# Fitting a minibinder to a DUF4467 domain

The binder covers a patch of strands, loops and short stretches of helix on a DUF4467 domain-containing protein from Bacillaceae. This surface mixes hydrophobic and charged side chains, and the 78-residue binder meets it mainly through its third helix.

Target sequence: MKISVFLIISSLLFIYGCENQKEVDQKKYDNRINQVITQENIRLQKENAVADDEIQKREDTGIVVYSNGEVIELMYEVDSSKKIEVLYVFNKKKDQYEWVPVHSAKYNKITGQLKDHEYIENLGVK

Starting binder: DDERNRIIREILEDFAEEYYKKNGRYPDQLTEDDAEDLLKKFKKVINGDDDDDDDDYYYQYYDLFYIYYAKLLKKLRQ

Predicted structure:
Amino acid sequence: MKISVFLIISSLLFIYGCENQKEVDQKKYDNRINQVITQENIRLQKENAVADDEIQKREDTGIVVYSNGEVIELMYEVDSSKKIEVLYVFNKKKDQYEWVPVHSAKYNKITGQLKDHEYIENLGVK
Amino acid sequence: DDERNRIIREILEDFAEEYYKKNGRYPDQLTEDDAEDLLKKFKKVINGDDDDDDDDYYYQYYDLFYIYYAKLLKKLRQ
């Protein structure tokens, strides 16, 4: 009896540990991801690039987090035929994320220096 | 800004009209080469013929060409 209870507890700890890592990473970056999606929607609205009822929702957005949350990439579709990729980089002095235009020199420098991702969400974006 | 957006829309309208004249239809989307060419055209409209300017600044408008073309195409197809 005691050996069986010990084996069950050990198995639960192992399963809980493996499954919990995704939840820990999601919780770690959740607020930063939501902030970046909000900033992207503000950017699109300022450019009159979205209709009033066409804001980008998190469930429709591919997300990749790098560099302990300091770099966040978003991917979403425009009119089902073109994927837009945007990069946000945390500015520690201003305590906020800043948009970095694709193909810019800064974009190329940052993306050329990135290591493996730390968190991925929704990469099968519609 | 309204003037910048107007220039982008005019560039896209001219592109779509020329494409239609050649192909008998509007393109379903901009290619990357098309977007780069249109961005260079936008740069020339803003700065004239001065090729010394940093292209890097203009990449902030790159996404807008794709987004505005999707809107234009919707209008053109009714």

All structures and effects on binding here come from computation, and none has been measured. Each mutant is built from the running best and compared with it. Swaps are always in the binder.

## 1. Tyr62Phe/Asp63Gly/Tyr68Leu

Binder Tyr62 rests against target His103. Asp63 forms a salt bridge with target Arg43 and touches Ile84, while Tyr68 hydrogen-bonds to the target's Glu47 backbone and touches Ala49.

Predicted binding is far worse than that of the starting design, which remains the running best. The mutant has no reliable placement. Glycine may weaken the helix, and leucine cannot make the tyrosine's hydrogen bond, but the swaps cannot be judged separately.

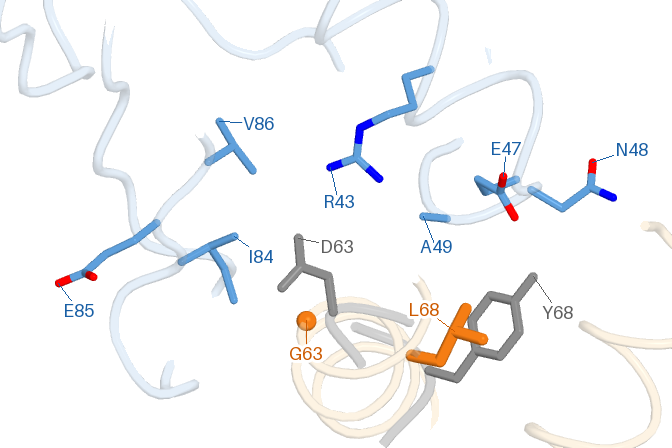
Asp63Gly and Tyr68Leu near target Arg43, Glu47, Ala49 and Ile84, with old side chains gray, new ones orange and target residues blue. Each close-up shows one of several predicted models, with close polar atoms joined by dashes; the text follows the consensus of the predictions, so the two can differ.

## 2. Gln60Asn

Binder Gln60 lies against target Trp99. Modelled binding after the swap is about unchanged, so Gln60 stays. Asparagine still reaches Trp99, suggesting that this contact tolerates a shorter amide.

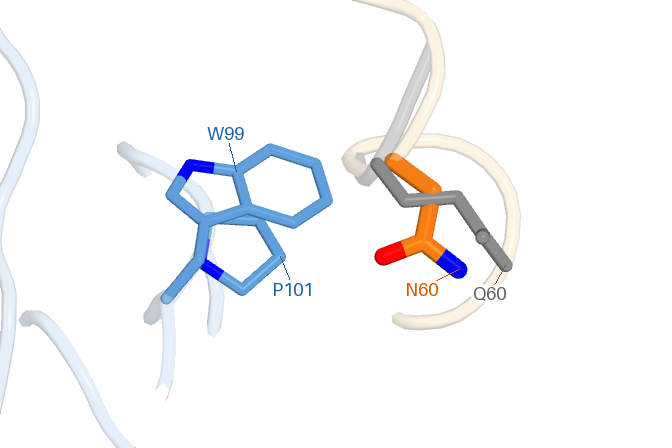
Gln60Asn beside target Trp99 and Pro101.

## 3. Ile67Thr

Binder Ile67 sits against target Ala49 and Val78. The calculation suggests far poorer binding, and the swap is dropped. No dependable complex emerges. Threonine is smaller and carries a hydroxyl, so it probably fills this hydrophobic spot poorly and brings a polar group that is costly to bury.

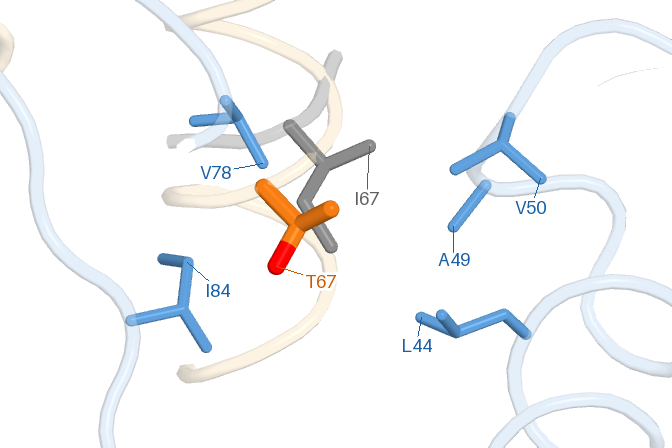
Ile67Thr among target Leu44, Ala49, Val78 and Ile84.

## 4. Asp63Thr/Ile67Val/Ala70Lys

These swaps replace the binder's partners for target Arg43 and Ile84 (Asp63), Ala49 and Val78 (Ile67), and Asp79 (Ala70).

The predicted effect is strongly negative, and none is kept. The binder's position becomes uncertain. Valine may underfill the same spot as threonine, though the other swaps could also be responsible.

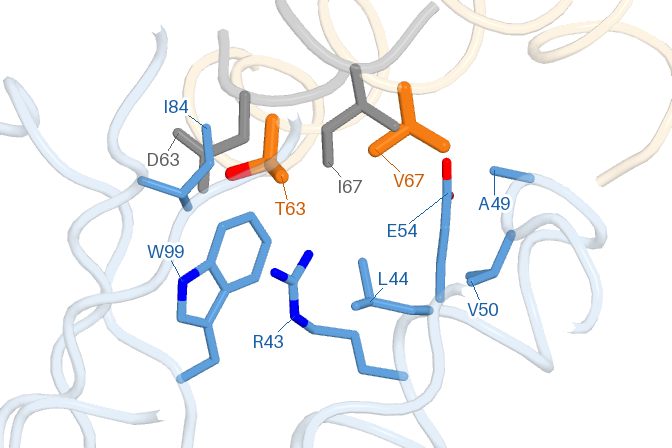
Asp63Thr and Ile67Val near target Arg43, Leu44, Ala49 and Ile84.

## 5. Phe65Leu

Binder Phe65, in the third helix, has no lasting contact with the target. With leucine, the binder is expected to bind about as tightly, and Phe65 stays. Leucine also makes no steady contact, which may explain the indifference. Elsewhere, binder Arg9 gains a hydrogen bond to the target's Asn48 backbone, without evident benefit.

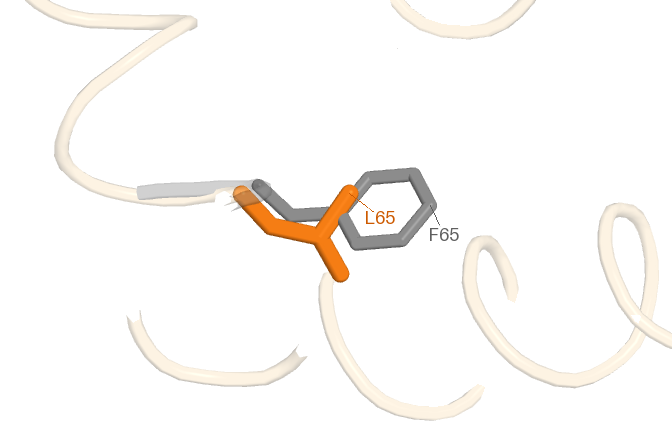
Phe65Leu, with no target residue close enough to draw.

## 6. Asp63Ser/Tyr68Phe/Lys74Met

Binder Asp63 pairs with target Arg43, Tyr68 bonds to the Glu47 backbone, and Lys74 only grazes Asp79.

Computed binding falls far below that of the running best, so the mutant is discarded. It yields no trustworthy arrangement to inspect. Phenylalanine lacks tyrosine's hydrogen-bonding hydroxyl, one possible cause among the three changes.

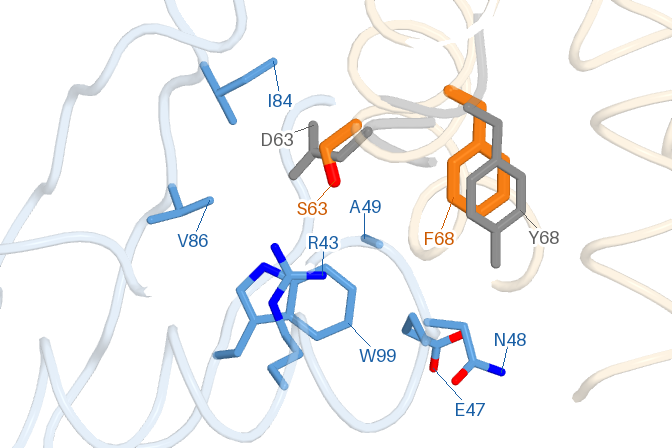
Asp63Ser and Tyr68Phe near target Arg43, Glu47, Ala49 and Ile84.

## 7. Arg4Lys/Asp56Phe/Ala70Leu

Binder Arg4 forms a salt bridge with target Glu47, and Ala70 touches Asp79. Asp56 nestles against target Ser104 and Ala105, hydrogen-bonding to the latter's backbone.

Predicted binding is sharply reduced, and the swaps are dropped. The binder cannot be placed with confidence. Phenylalanine cannot replace the aspartate's hydrogen bond, and extra bulk at 56 or 70 might crowd the target.

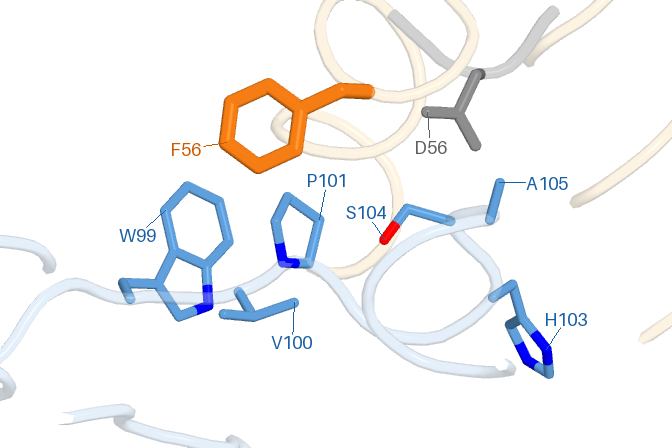
Asp56Phe beside target His103, Ser104 and Ala105.

## 8. Gln29Thr

Binder Gln29, in a loop, brushes target Ser81 and Lys82. Modelling suggests better binding, and this mutant becomes the running best. Threonine touches the same residues just as lightly, so the contacts do not explain the gain.

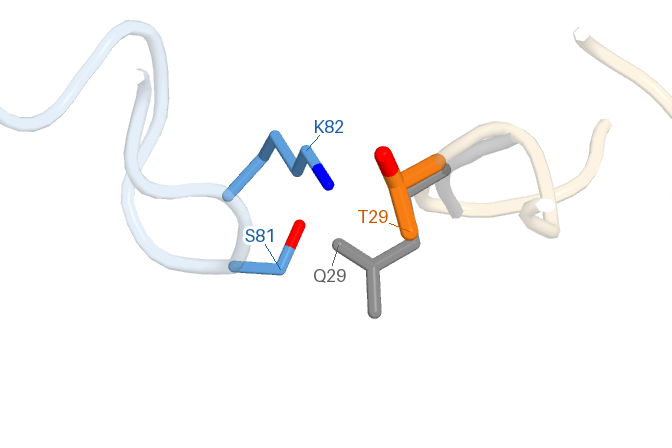
Gln29Thr near target Ser81 and Lys82.

## 9. Tyr59Trp/Asp63Ala/Lys74Gln

Binder Tyr59 leans on target His103, while Lys74 now has no steady partner. Asp63 keeps its Arg43 and Ile84 contacts but also lies near the like-charged target Glu40.

The computed effect is strongly negative, leaving the running best unchanged. No reliable binding position is found. Tryptophan may be too bulky beside His103, or alanine too small to cover Ile84.

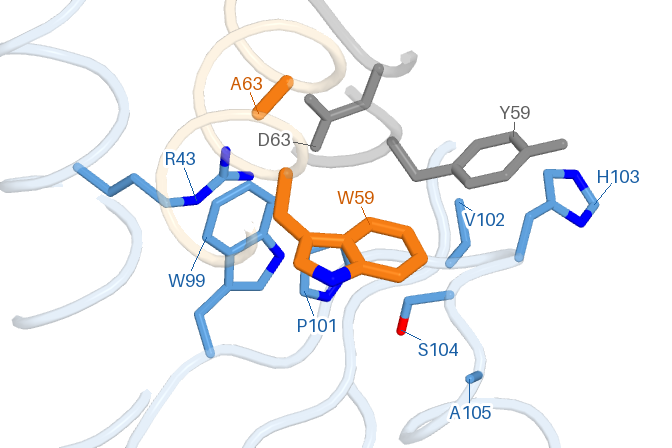
Tyr59Trp and Asp63Ala, with the mutant laid onto the earlier design's pose, near target Arg43, Trp99 and His103.

## 10. Asp56Ala/Tyr66His/Lys74Gly

Binder Asp56 meets target Ser104 and Ala105, Tyr66 lies across Lys82 and Ile84, and Lys74 makes no consistent contact.

This mutant is expected to bind far less tightly and is set aside. Its placement is unresolved. Alanine removes a hydrogen-bonding group, histidine offers less hydrophobic surface, and glycine can loosen a helix. Any of these could contribute.

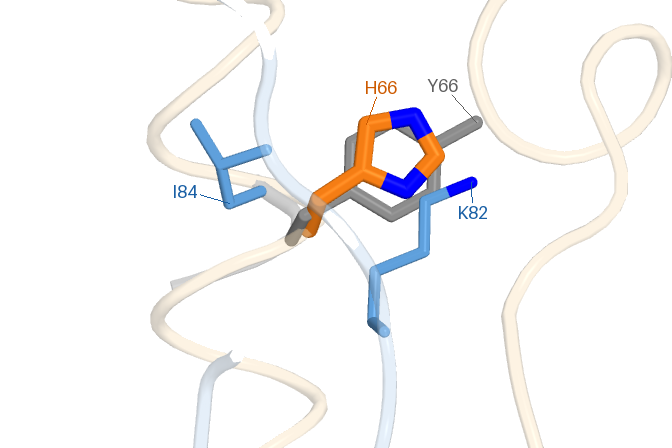
Tyr66His beside target Lys82 and Ile84.

## 11. Asn5Gln

Binder Asn5, in the first helix, hydrogen-bonds to target Glu47. Predicted binding with glutamine is better than that of the running best, so the swap joins Gln29Thr.

Gln5 lies against target Glu47 and Asn48, hydrogen-bonding to both and to the Lys46 backbone. Binder Arg9 also bonds to the Asn48 backbone. The extra methylene probably lets the amide reach further along this polar stretch.

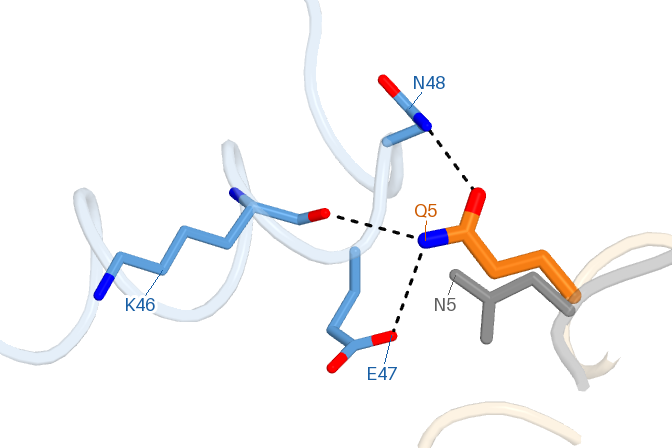
Asn5Gln beside target Lys46, Glu47 and Asn48.

## 12. Thr29Asn/Asp63Asn/Tyr68Arg

Binder Thr29 skims target Asp79, Ser81 and Lys82. Asp63 sits by Glu40, Arg43 and Ile84, and Tyr68 meets Glu47 and Ala49.

Modelled binding is greatly reduced, and the mutant is dropped. Yet new hydrogen bonds appear: Asn29 to target Ser81, Asn63 to the Glu85 backbone, and Arg68 to the Glu47 and Asn48 backbones. Meanwhile, the Ala49 contact at 68 disappears, binder Gln5 loses part of its hold, and Arg9 releases Asn48. Arginine may disturb the first helix's fit, though its effect is not isolated.

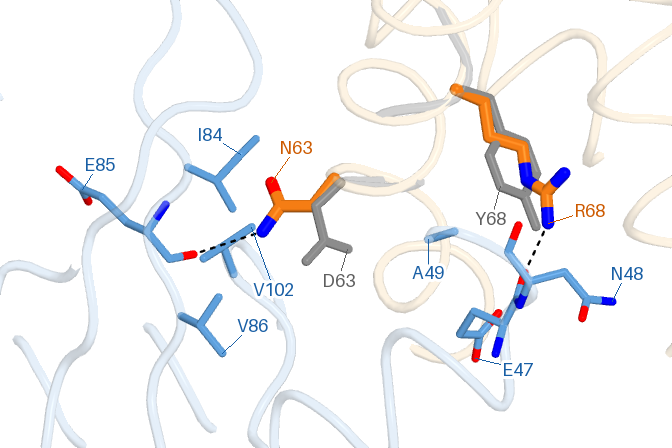
Asp63Asn and Tyr68Arg near target Glu47, Asn48, Ile84 and Glu85.

## 13. Arg9Lys/Thr29Ser/Asp63Asn

Binder Arg9 bonds to the target's Asn48 backbone, Thr29 lightly meets the Ser81 region, and Asp63 pairs with Arg43.

The calculation suggests essentially unchanged binding, so the running best stands. Lys9 has no steady partner, Ser29 grazes target Ser81, and Asn63 bonds to the Glu85 backbone. Binder Tyr62 and Ile67 gain contacts with target Val102 and Ile84 respectively, while Gln5 loses its bond to Glu47. Gains and losses may cancel.

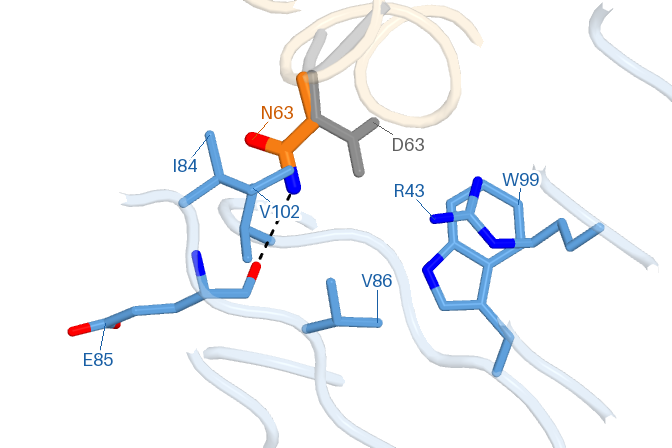
Asp63Asn near target Arg43, Ile84, Glu85 and Val102.

## 14. Asp63Asn

Binder Asp63, which touches target Ile84 and lies near both Arg43 and Glu40, now changes alone. The predicted effect is neutral, and the swap is not adopted here.

Asn63 keeps the Ile84 contact and bonds to the Glu85 backbone. That bond and relief from Glu40 repulsion plausibly offset the lost salt bridge. The result also points toward Thr29Asn or Tyr68Arg as the trouble in mutant 12.

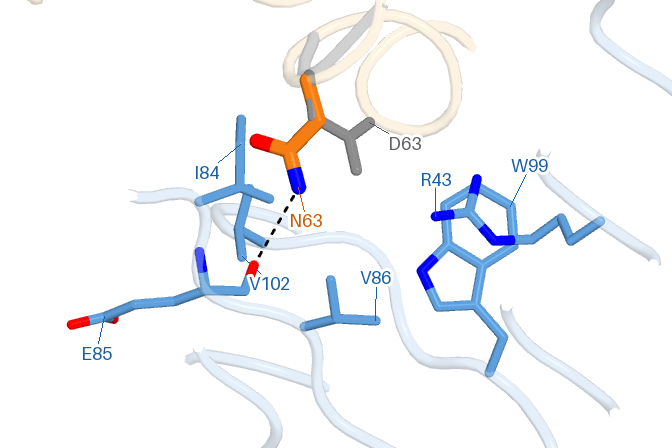
Asp63Asn among target Arg43, Ile84, Glu85 and Val86.

## 15. Asp53Gly/Asp55Leu/Asp63Asn

Binder Asp53, in a loop, and Asp55, early in the third helix, make no steady target contacts. Asp63 has its usual neighbours, target Glu40, Arg43 and Ile84.

This mutant is expected to bind more tightly and becomes the running best, with all three swaps. Gly53 and Leu55 have no steady partners either, and Asn63 again bonds to the Glu85 backbone. Binder Tyr59, Gln60 and Tyr62 gain contacts with target Ser104, Pro101 and Val102 respectively, though Gln5, Arg9 and Tyr66 lose some interactions.

Since Asp63Asn alone is neutral, the gain probably involves one or both other swaps. Thinning a run of aspartates may ease internal repulsion and help the helix settle.

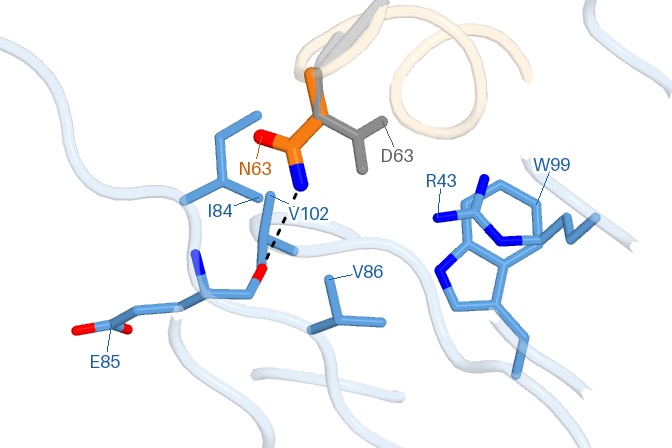
Asp63Asn near target Ile84, Glu85, Trp99 and Val102.

## 16. Glu13Tyr/Val45Thr/Tyr57Pro

Binder Glu13, Val45 and Tyr57, one in each helix, all lack lasting target contacts. Predicted binding is on par with the running best, and the swaps are not kept. The replacements also make no steady contact. Proline may be tolerated because it falls near the start of its helix.

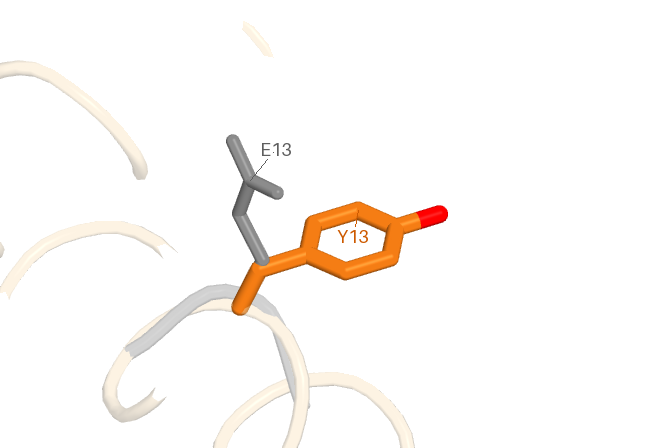
Glu13Tyr, with no target residue close enough to draw.

## What the target asks of a binder

The overall best is mutant 15, carrying Asn5Gln/Gln29Thr/Asp53Gly/Asp55Leu/Asp63Asn. Its interface is modelled with confidence, and its predicted binding is far better than the starting design's.

Final binder: DDERQRIIREILEDFAEEYYKKNGRYPDTLTEDDAEDLLKKFKKVINGDDDDGDLDYYYQYYNLFYIYYAKLLKKLRQ

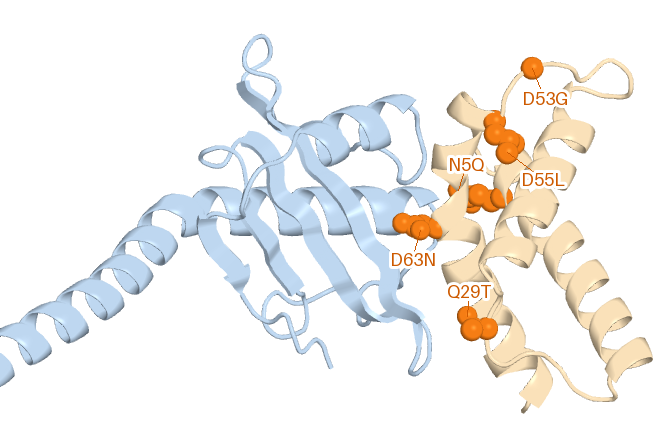
The final complex, with the target pale blue, the binder pale orange and side chains that differ from the start shown as orange spheres.

The predictions favor a third helix with a sizeable hydrophobic side chain at 67, where isoleucine finally meets target Ala49 and Ile84. Around it, they favor keeping tyrosines at 59 and 62 against the target's His103 loop, at 66 against Lys82, and at 68 bonded to the Glu47 backbone. Binder Leu64 and Ala70 cover target Glu47 and Asp79, while Lys71 touches Ala49 and pairs with Glu54.

For polar contacts, they favor glutamine at 5 reaching target Glu47 and Asn48, and aspartate at 56 bonding to the Ala105 backbone. Either amide suits position 60 beside Trp99. Position 63 accepts aspartate or asparagine, so the Arg43 salt bridge appears replaceable. Threonine at 29 is favored for unclear reasons, as is a less acidic approach to the third helix when combined with Asn63.

The clearest thing to avoid is a small polar residue at 67. Replacing Asp56, Ala70 or the interface tyrosines, or putting glycine, alanine, serine or threonine at 63, also looks risky, although that evidence comes entirely from combined swaps.